Scientist: The target is methylated-DNA--protein-cysteine methyltransferase: MWTETESPIGPLRLVERDGALSAIEFSPYREEACPTQERQDDHPLLLETARQLAAYFAGERRDFDLPLAPVGSDFQQRVWAQLQEIGFGETASYGQVALRLGMTNAASRAVGLANGRNPIPVVIPCHRVIGANGTLTGYAGGLERKQLLLSLEQHSLF

The starting minibinder is: NKTEEEVEAEIEAAFKRARKRLKKFLKENGVSKEQQEKVFKLLDRYAEWRKRFMRKKLRERRRQ

Computed backbone of the complex, before any changes:
Amino acid sequence: MWTETESPIGPLRLVERDGALSAIEFSPYREEACPTQERQDDHPLLLETARQLAAYFAGERRDFDLPLAPVGSDFQQRVWAQLQEIGFGETASYGQVALRLGMTNAASRAVGLANGRNPIPVVIPCHRVIGANGTLTGYAGGLERKQLLLSLEQHSLF
Amino acid sequence: NKTEEEVEAEIEAAFKRARKRLKKFLKENGVSKEQQEKVFKLLDRYAEWRKRFMRKKLRERRRQ
Repeated sequence: MWTETESPIGPLRLVERDGALSAIEFSPYREEACPTQERQDDHPLLLETARQLAAYFAGERRDFDLPLAPVGSDFQQRVWAQLQEIGFGETASYGQVALRLGMTNAASRAVGLANGRNPIPVVIPCHRVIGANGTLTGYAGGLERKQLLLSLEQHSLF
Repeated sequence: NKTEEEVEAEIEAAFKRARKRLKKFLKENGVSKEQQEKVFKLLDRYAEWRKRFMRKKLRERRRQ
């Protein structure tokens, strides 16, 4: 099932599968990412997802409590799990994530590719991964959204 | 027991401070002027969203 919710970073498409959140998509949506599932604006999990997202953007919530089922390779799943260990207002470099996976800094590019393929942005905090020198690199929703999310978490808009 | 006007003024003040800090950060990190404009457009959208969110919450509280 899927729905759409308004947010301060534009409309978000929320997708569930088998009782778990499987995707959050930034508008404008990619045509190749069109959901095969039925739109259901009153789905209980998707309503709760929208509620937690609103609380996050309002500064009332820092952590999400949602069942997640991102689809990806075993390596991608390991990367996305490590992203969830990066706390609100904190950041990690691609190399630091690679080291936490038991790899070397040489794996930083592979980590970056997996980070960019995160199907559940915001909730899985891929925006918290930055270059070793503090530079921002690619983000599926555009660098302006990444910069805003980091500003929200590090400099408090509240 | 803040009014809607007081809450909106607090939000405006917070986002004005955030805009100043963010402008300095983006300039120091060599972000292009075009990219800075995209960020500030989102920040303005966020301020308006925040005011609507709080207005809705205050109205819901009055009905309970």

Colleague: All the structures and binding outcomes here are computed predictions, with no measurements behind them.

Scientist: The first design is L43S+F53L. What do those binder residues touch, and how does it fare?

Colleague: Both sit on helix 2, Leu43 against target Leu148 and Leu157, and Phe53 against target Ala54, Ala58 and Glu60. The design comes out behind the start in the prediction. Ser43 only grazes Leu148, and Leu53 keeps just Ala58. Lost hydrophobic packing is the likely cost, though this pair cannot separate the swaps.

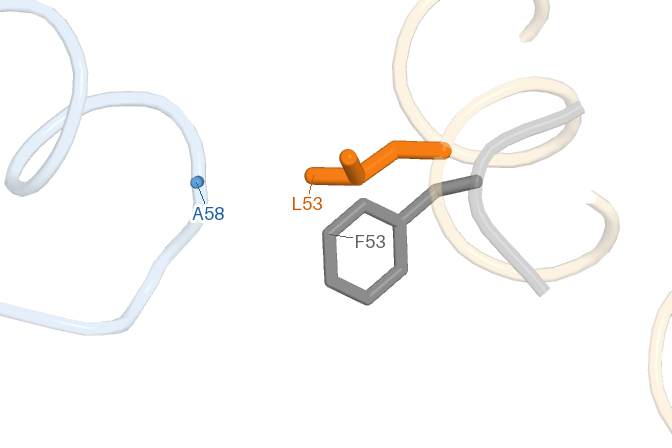
F53L beside target Ala58, with the old binder overlaid on the new pose, the old side chain gray, the new one orange and target residues blue. Dashes in these pictures mark polar contacts in a single prediction; the text counts only contacts that most of the models share.

Scientist: What about W49I?

Colleague: Trp49, on helix 2, covers target Ser7, Pro8, Ala54, Phe57 and Ala58. The swap scores below the start. The binder adopts another pose, with Ile49 against target Glu144, Gln147 and Leu148, suggesting that the broad indole ring helps set the original orientation.

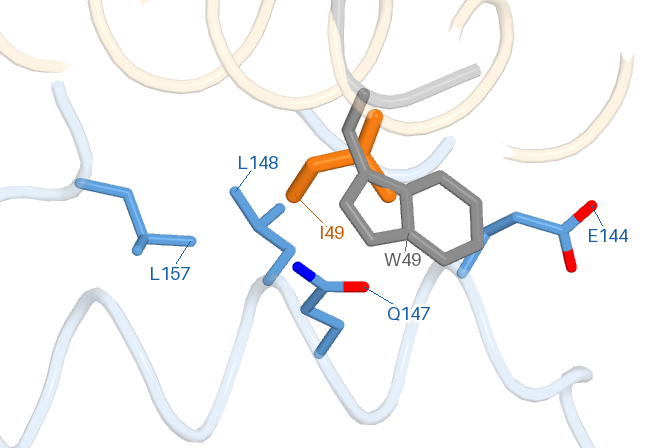
W49I with target Glu144, Gln147, Leu148 and Leu157, the old binder overlaid on the new pose.

Scientist: And L42S+R50V?

Colleague: On helix 2, Leu42 nestles against target Ile9, Glu144 and Arg145, while Arg50 meets target Ala58 and Phe158. The calculation strongly disfavors the pair. No reliable pose emerges, so the new contacts are unknown. Both side chains get shorter and may leave gaps, but either could be responsible.

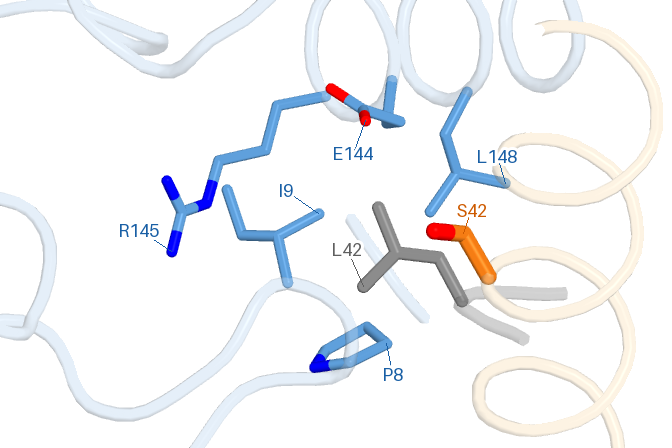
L42S with target Pro8, Ile9, Glu144, Arg145 and Leu148.

Scientist: What does F53L do alone?

Colleague: It replaces the ring spanning target Ala54, Ala58 and Glu60, and the design scores below the start. Leu53 again reaches only Ala58. This swap is costly even without L43S, probably because leucine covers less surface than a flat aromatic ring.

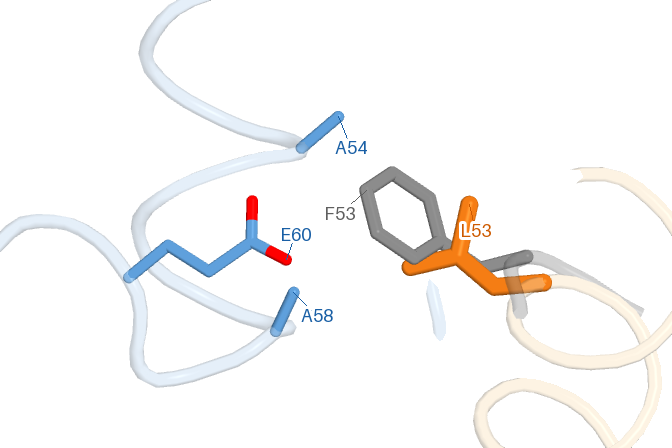
F53L with target Ala54, Ala58 and Glu60.

Scientist: How about L43I, at the leucine touching target Leu148 and Leu157?

Colleague: It comes out about level with the start. Ile43 keeps Leu148 and lets go of Leu157, so a similarly sized hydrophobic side chain seems sufficient.

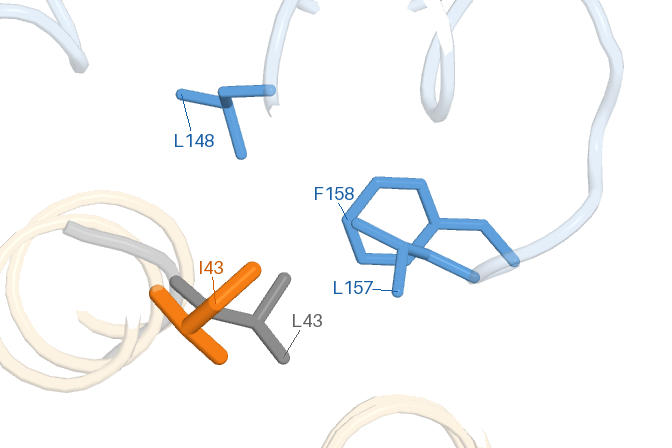
L43I with target Leu148, Leu157 and Phe158.

Scientist: What happens with R45L+Y46M?

Colleague: Both lie on helix 2. Arg45 forms a salt bridge with target Glu6, hydrogen-bonds to the Ser7 backbone and touches Pro8. Tyr46 sits among target Pro8, Phe57, Leu148, Leu152, Leu157 and Phe158, and hydrogen-bonds to the Phe57 backbone. The design falls far behind in the prediction. Leu45 retains only Pro8, and Met46 keeps Pro8, Phe57 and Leu152. Neither side chain can supply those polar bonds, and contacts gained elsewhere apparently don't compensate. Each swap's share is unclear.

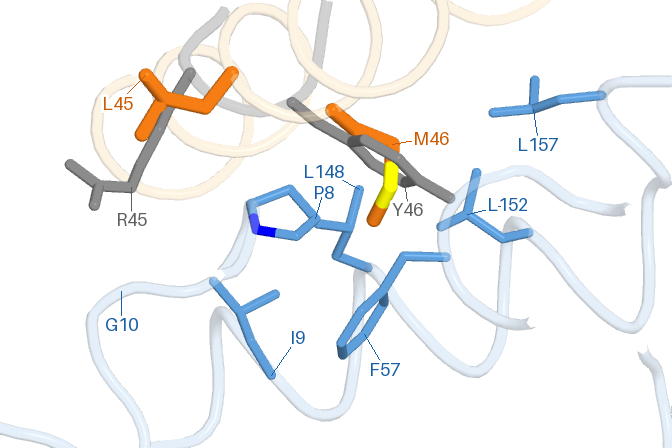
R45L+Y46M with target residues including Pro8, Phe57, Leu148 and Leu152.

Scientist: And W49N, at the tryptophan over target Pro8, Phe57 and their neighbors?

Colleague: It scores far below the start, and the binder cannot be placed with confidence. A small polar amide is probably a poor cover for that largely nonpolar patch.

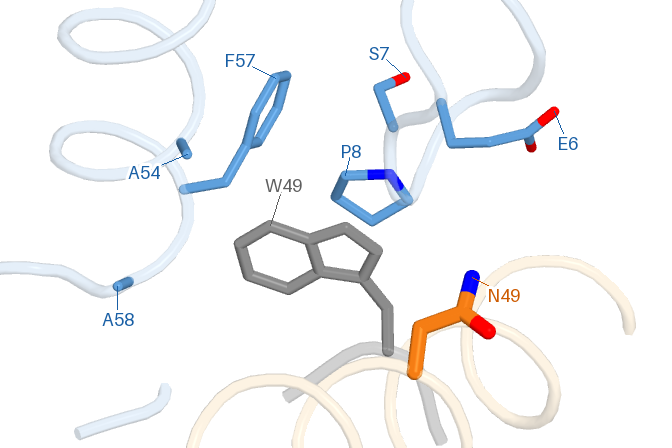
W49N overlaid on the earlier design's pose, with target Glu6, Ser7, Pro8, Ala54, Phe57 and Ala58.

Scientist: What about L42I, where leucine meets target Ile9, Glu144 and Arg145?

Colleague: The prediction is essentially unchanged, so the start remains the running best. Ile42 keeps those partners and adds target Leu148. Either isomer seems able to pack against Ile9 and the carbon stretches of the charged side chains.

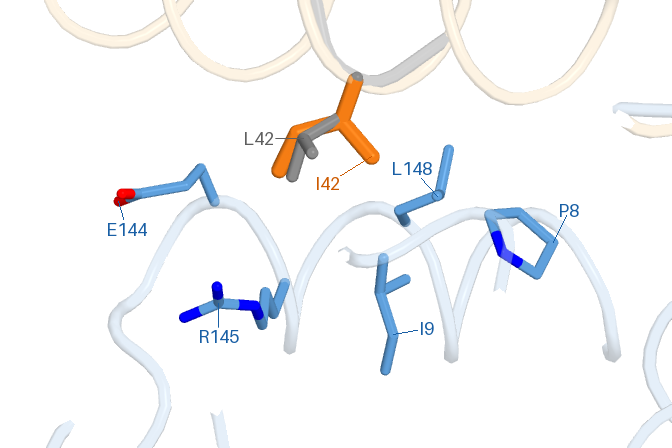
L42I with target Pro8, Ile9, Glu144, Arg145 and Leu148.

Scientist: How does A18I+K38R fare?

Colleague: Ala18, on helix 1, just brushes target Leu157, and Lys38, on helix 2, rests against target Glu144. The pair is disfavored by the calculation. Ile18 reaches target Leu152 and Leu157, and Arg38 stays on Glu144. Binder Arg21 gains target His155, but binder Tyr46 loses target Leu148. Added bulk may disturb the tyrosine's seating, although neither swap is isolated.

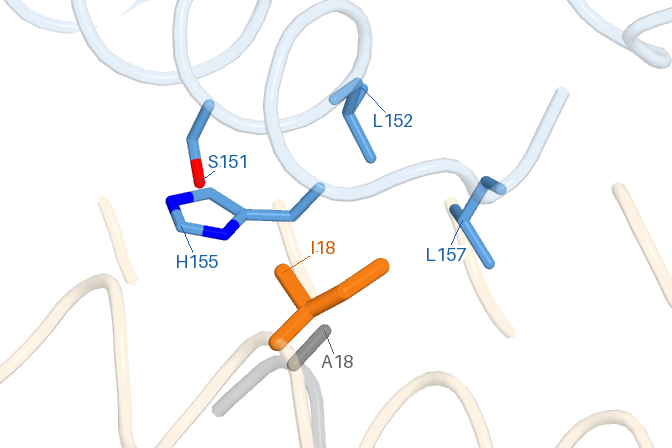
A18I with target Ser151, Leu152, His155 and Leu157.

Scientist: And W49Y?

Colleague: The tryptophan stretches from target Ser7 and Pro8 across to Ala54, Phe57 and Ala58. With tyrosine, the design comes out far behind in the prediction. Tyr49 holds only Pro8 and Phe57. Together with the isoleucine and asparagine results, this suggests that the site needs the indole's size and shape.

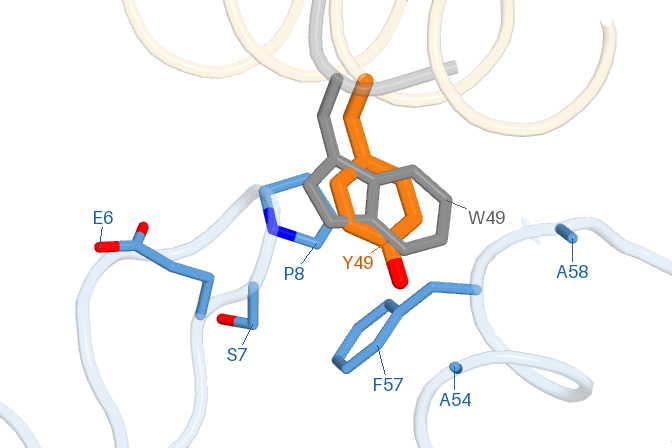
W49Y with target Glu6, Ser7, Pro8, Ala54, Phe57 and Ala58.

Scientist: What does L42N do to the position beside target Ile9, Glu144 and Arg145?

Colleague: The calculation heavily disfavors it and yields no dependable pose. Asparagine is near leucine in size but polar. Since isoleucine is tolerated, hydrophobic character is probably what matters.

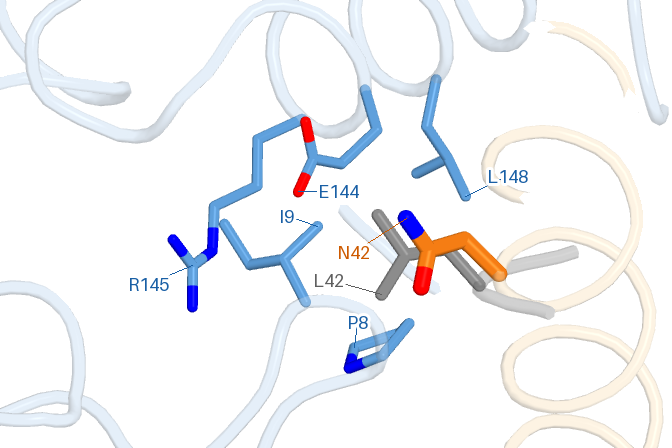
L42N with target Pro8, Ile9, Glu144, Arg145 and Leu148.

Scientist: What about E8D?

Colleague: Binder Glu8, on helix 1, has no lasting contact with the target. The swap comes out ahead in the prediction and becomes the running best. Asp8 has no steady partner either, though binder Leu42 now reaches target Leu148. L42I adds a similar contact without benefit, so the contacts don't explain this gain.

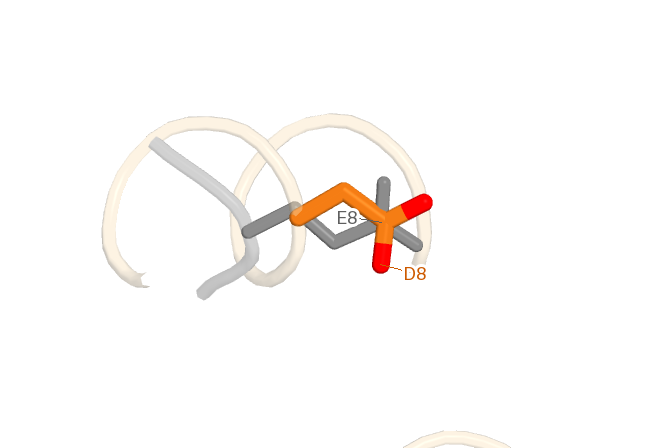
E8D, with no target residue near enough to draw.

Scientist: And K2Y+A14M on top of E8D?

Colleague: Lys2, in a loop, has no steady target partner, while Ala14, on helix 1, skims target Leu157 and Phe158. The design scores above the running best, and both swaps carry forward. Tyr2 remains unengaged, but Met14 lies against Phe158. Binder Ala18 also gains Phe158, binder Arg21 hydrogen-bonds to that residue's backbone, and binder Leu22 meets Leu157. Helix 1 plausibly fits the target's C-terminal tail more closely, though neither swap can take sole credit.

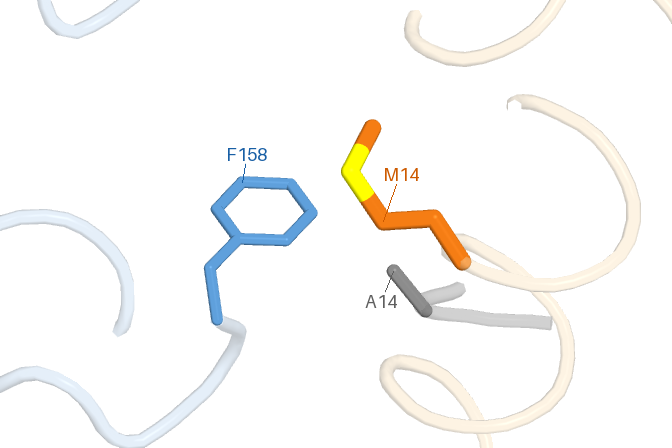
A14M with target Phe158.

Scientist: How does N29Q+F40L compare with that design?

Colleague: Neither Asn29 on helix 1 nor Phe40 on helix 2 touches the target consistently. The pair scores below the running best. The replacements make no steady contact either, yet binder Arg21 loses its bond to target Phe158, and binder Phe25 leaves target Ser151 and Ser156. The effect may be indirect, through how the binder's helices sit together.

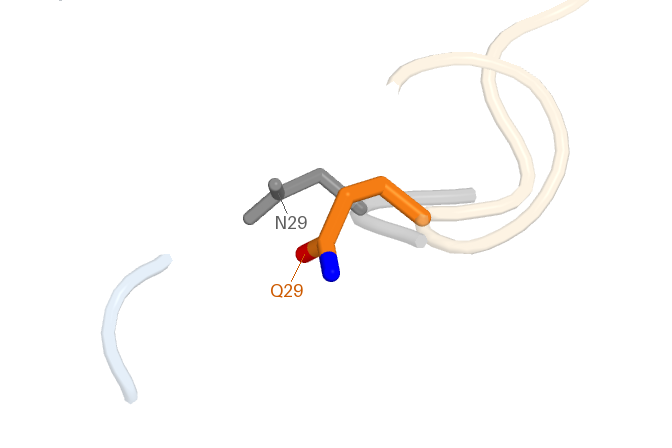
N29Q, with no target residue within drawing range.

Scientist: What about F53Y, at the ring over target Ala54, Ala58 and Glu60?

Colleague: It roughly ties the running best and isn't kept. Tyr53 preserves that packing and adds a hydrogen bond to Glu60. Given the leucine result, the ring seems to be what counts, while the new bond may merely replace bonds to water.

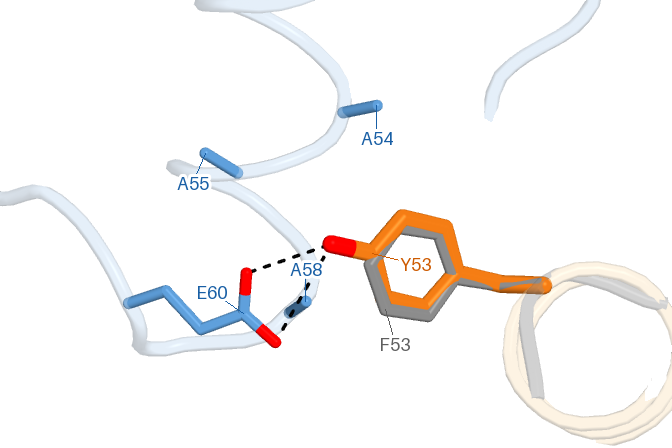
F53Y with target Ala54, Ala55, Ala58 and Glu60.

Scientist: And R55K?

Colleague: Binder Arg55, on helix 2, makes no persistent target contact. The calculation shows no real preference, so the running best stands. Lys55 is similarly unengaged, although binder Trp49 picks up target Glu6. Exchanging positive side chains outside the interface probably changes little.

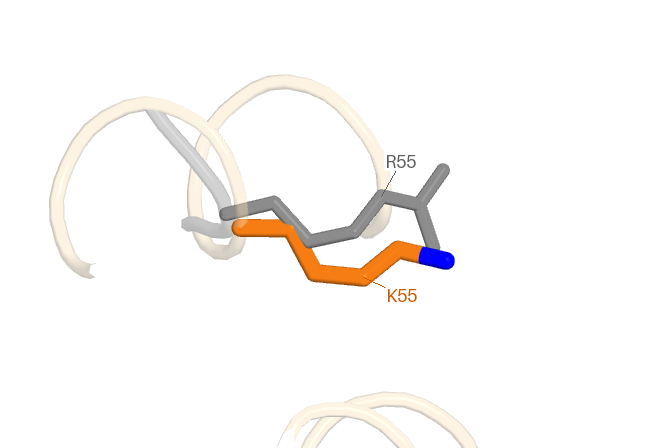
R55K, with no target residue close enough to show.

Scientist: Which design is best overall?

Colleague: The one carrying K2Y+E8D+A14M, which comes out far ahead of the start in the prediction and has a confidently modelled interface. Its sequence is: NYTEEEVDAEIEAMFKRARKRLKKFLKENGVSKEQQEKVFKLLDRYAEWRKRFMRKKLRERRRQ

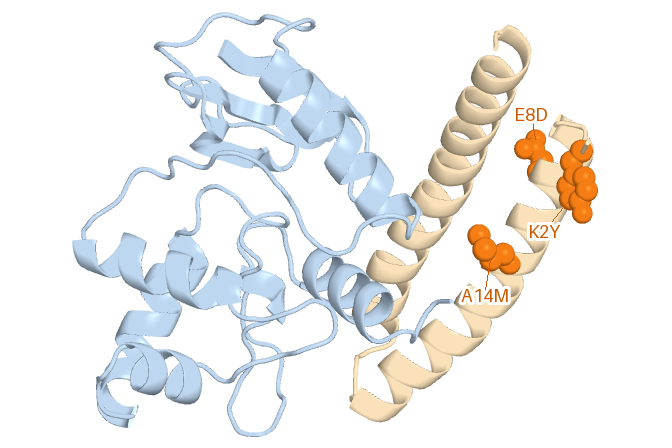
The final complex, with the target pale blue, the binder pale orange and the side chains changed by K2Y+E8D+A14M as orange spheres.

Scientist: So what does this target want from a binder?

Colleague: The predictions favor a hydrophobic and aromatic face on helix 2. That means tryptophan at 49, spanning target Pro8 and the Ala54 to Ala58 patch, and phenylalanine or tyrosine at 53. Leucine or isoleucine suits both 42, beside target Ile9, and 43. Binder Arg45 and Tyr46, changed only as a pair, are best kept for their bonds to target Glu6 and the Phe57 backbone, and for the tyrosine's broad packing.

On helix 1, the favored design holds target Leu157 and Phe158 with Met14, Phe15, Ala18, Arg21 and Leu22. It also carries Tyr2 and Asp8, whose roles are unexplained.

The predictions argue against smaller residues at 49, a polar residue at 42 and leucine at 53. They also disfavor A18I+K38R and N29Q+F40L, so added contacts need not help, and swaps outside the interface can still hurt.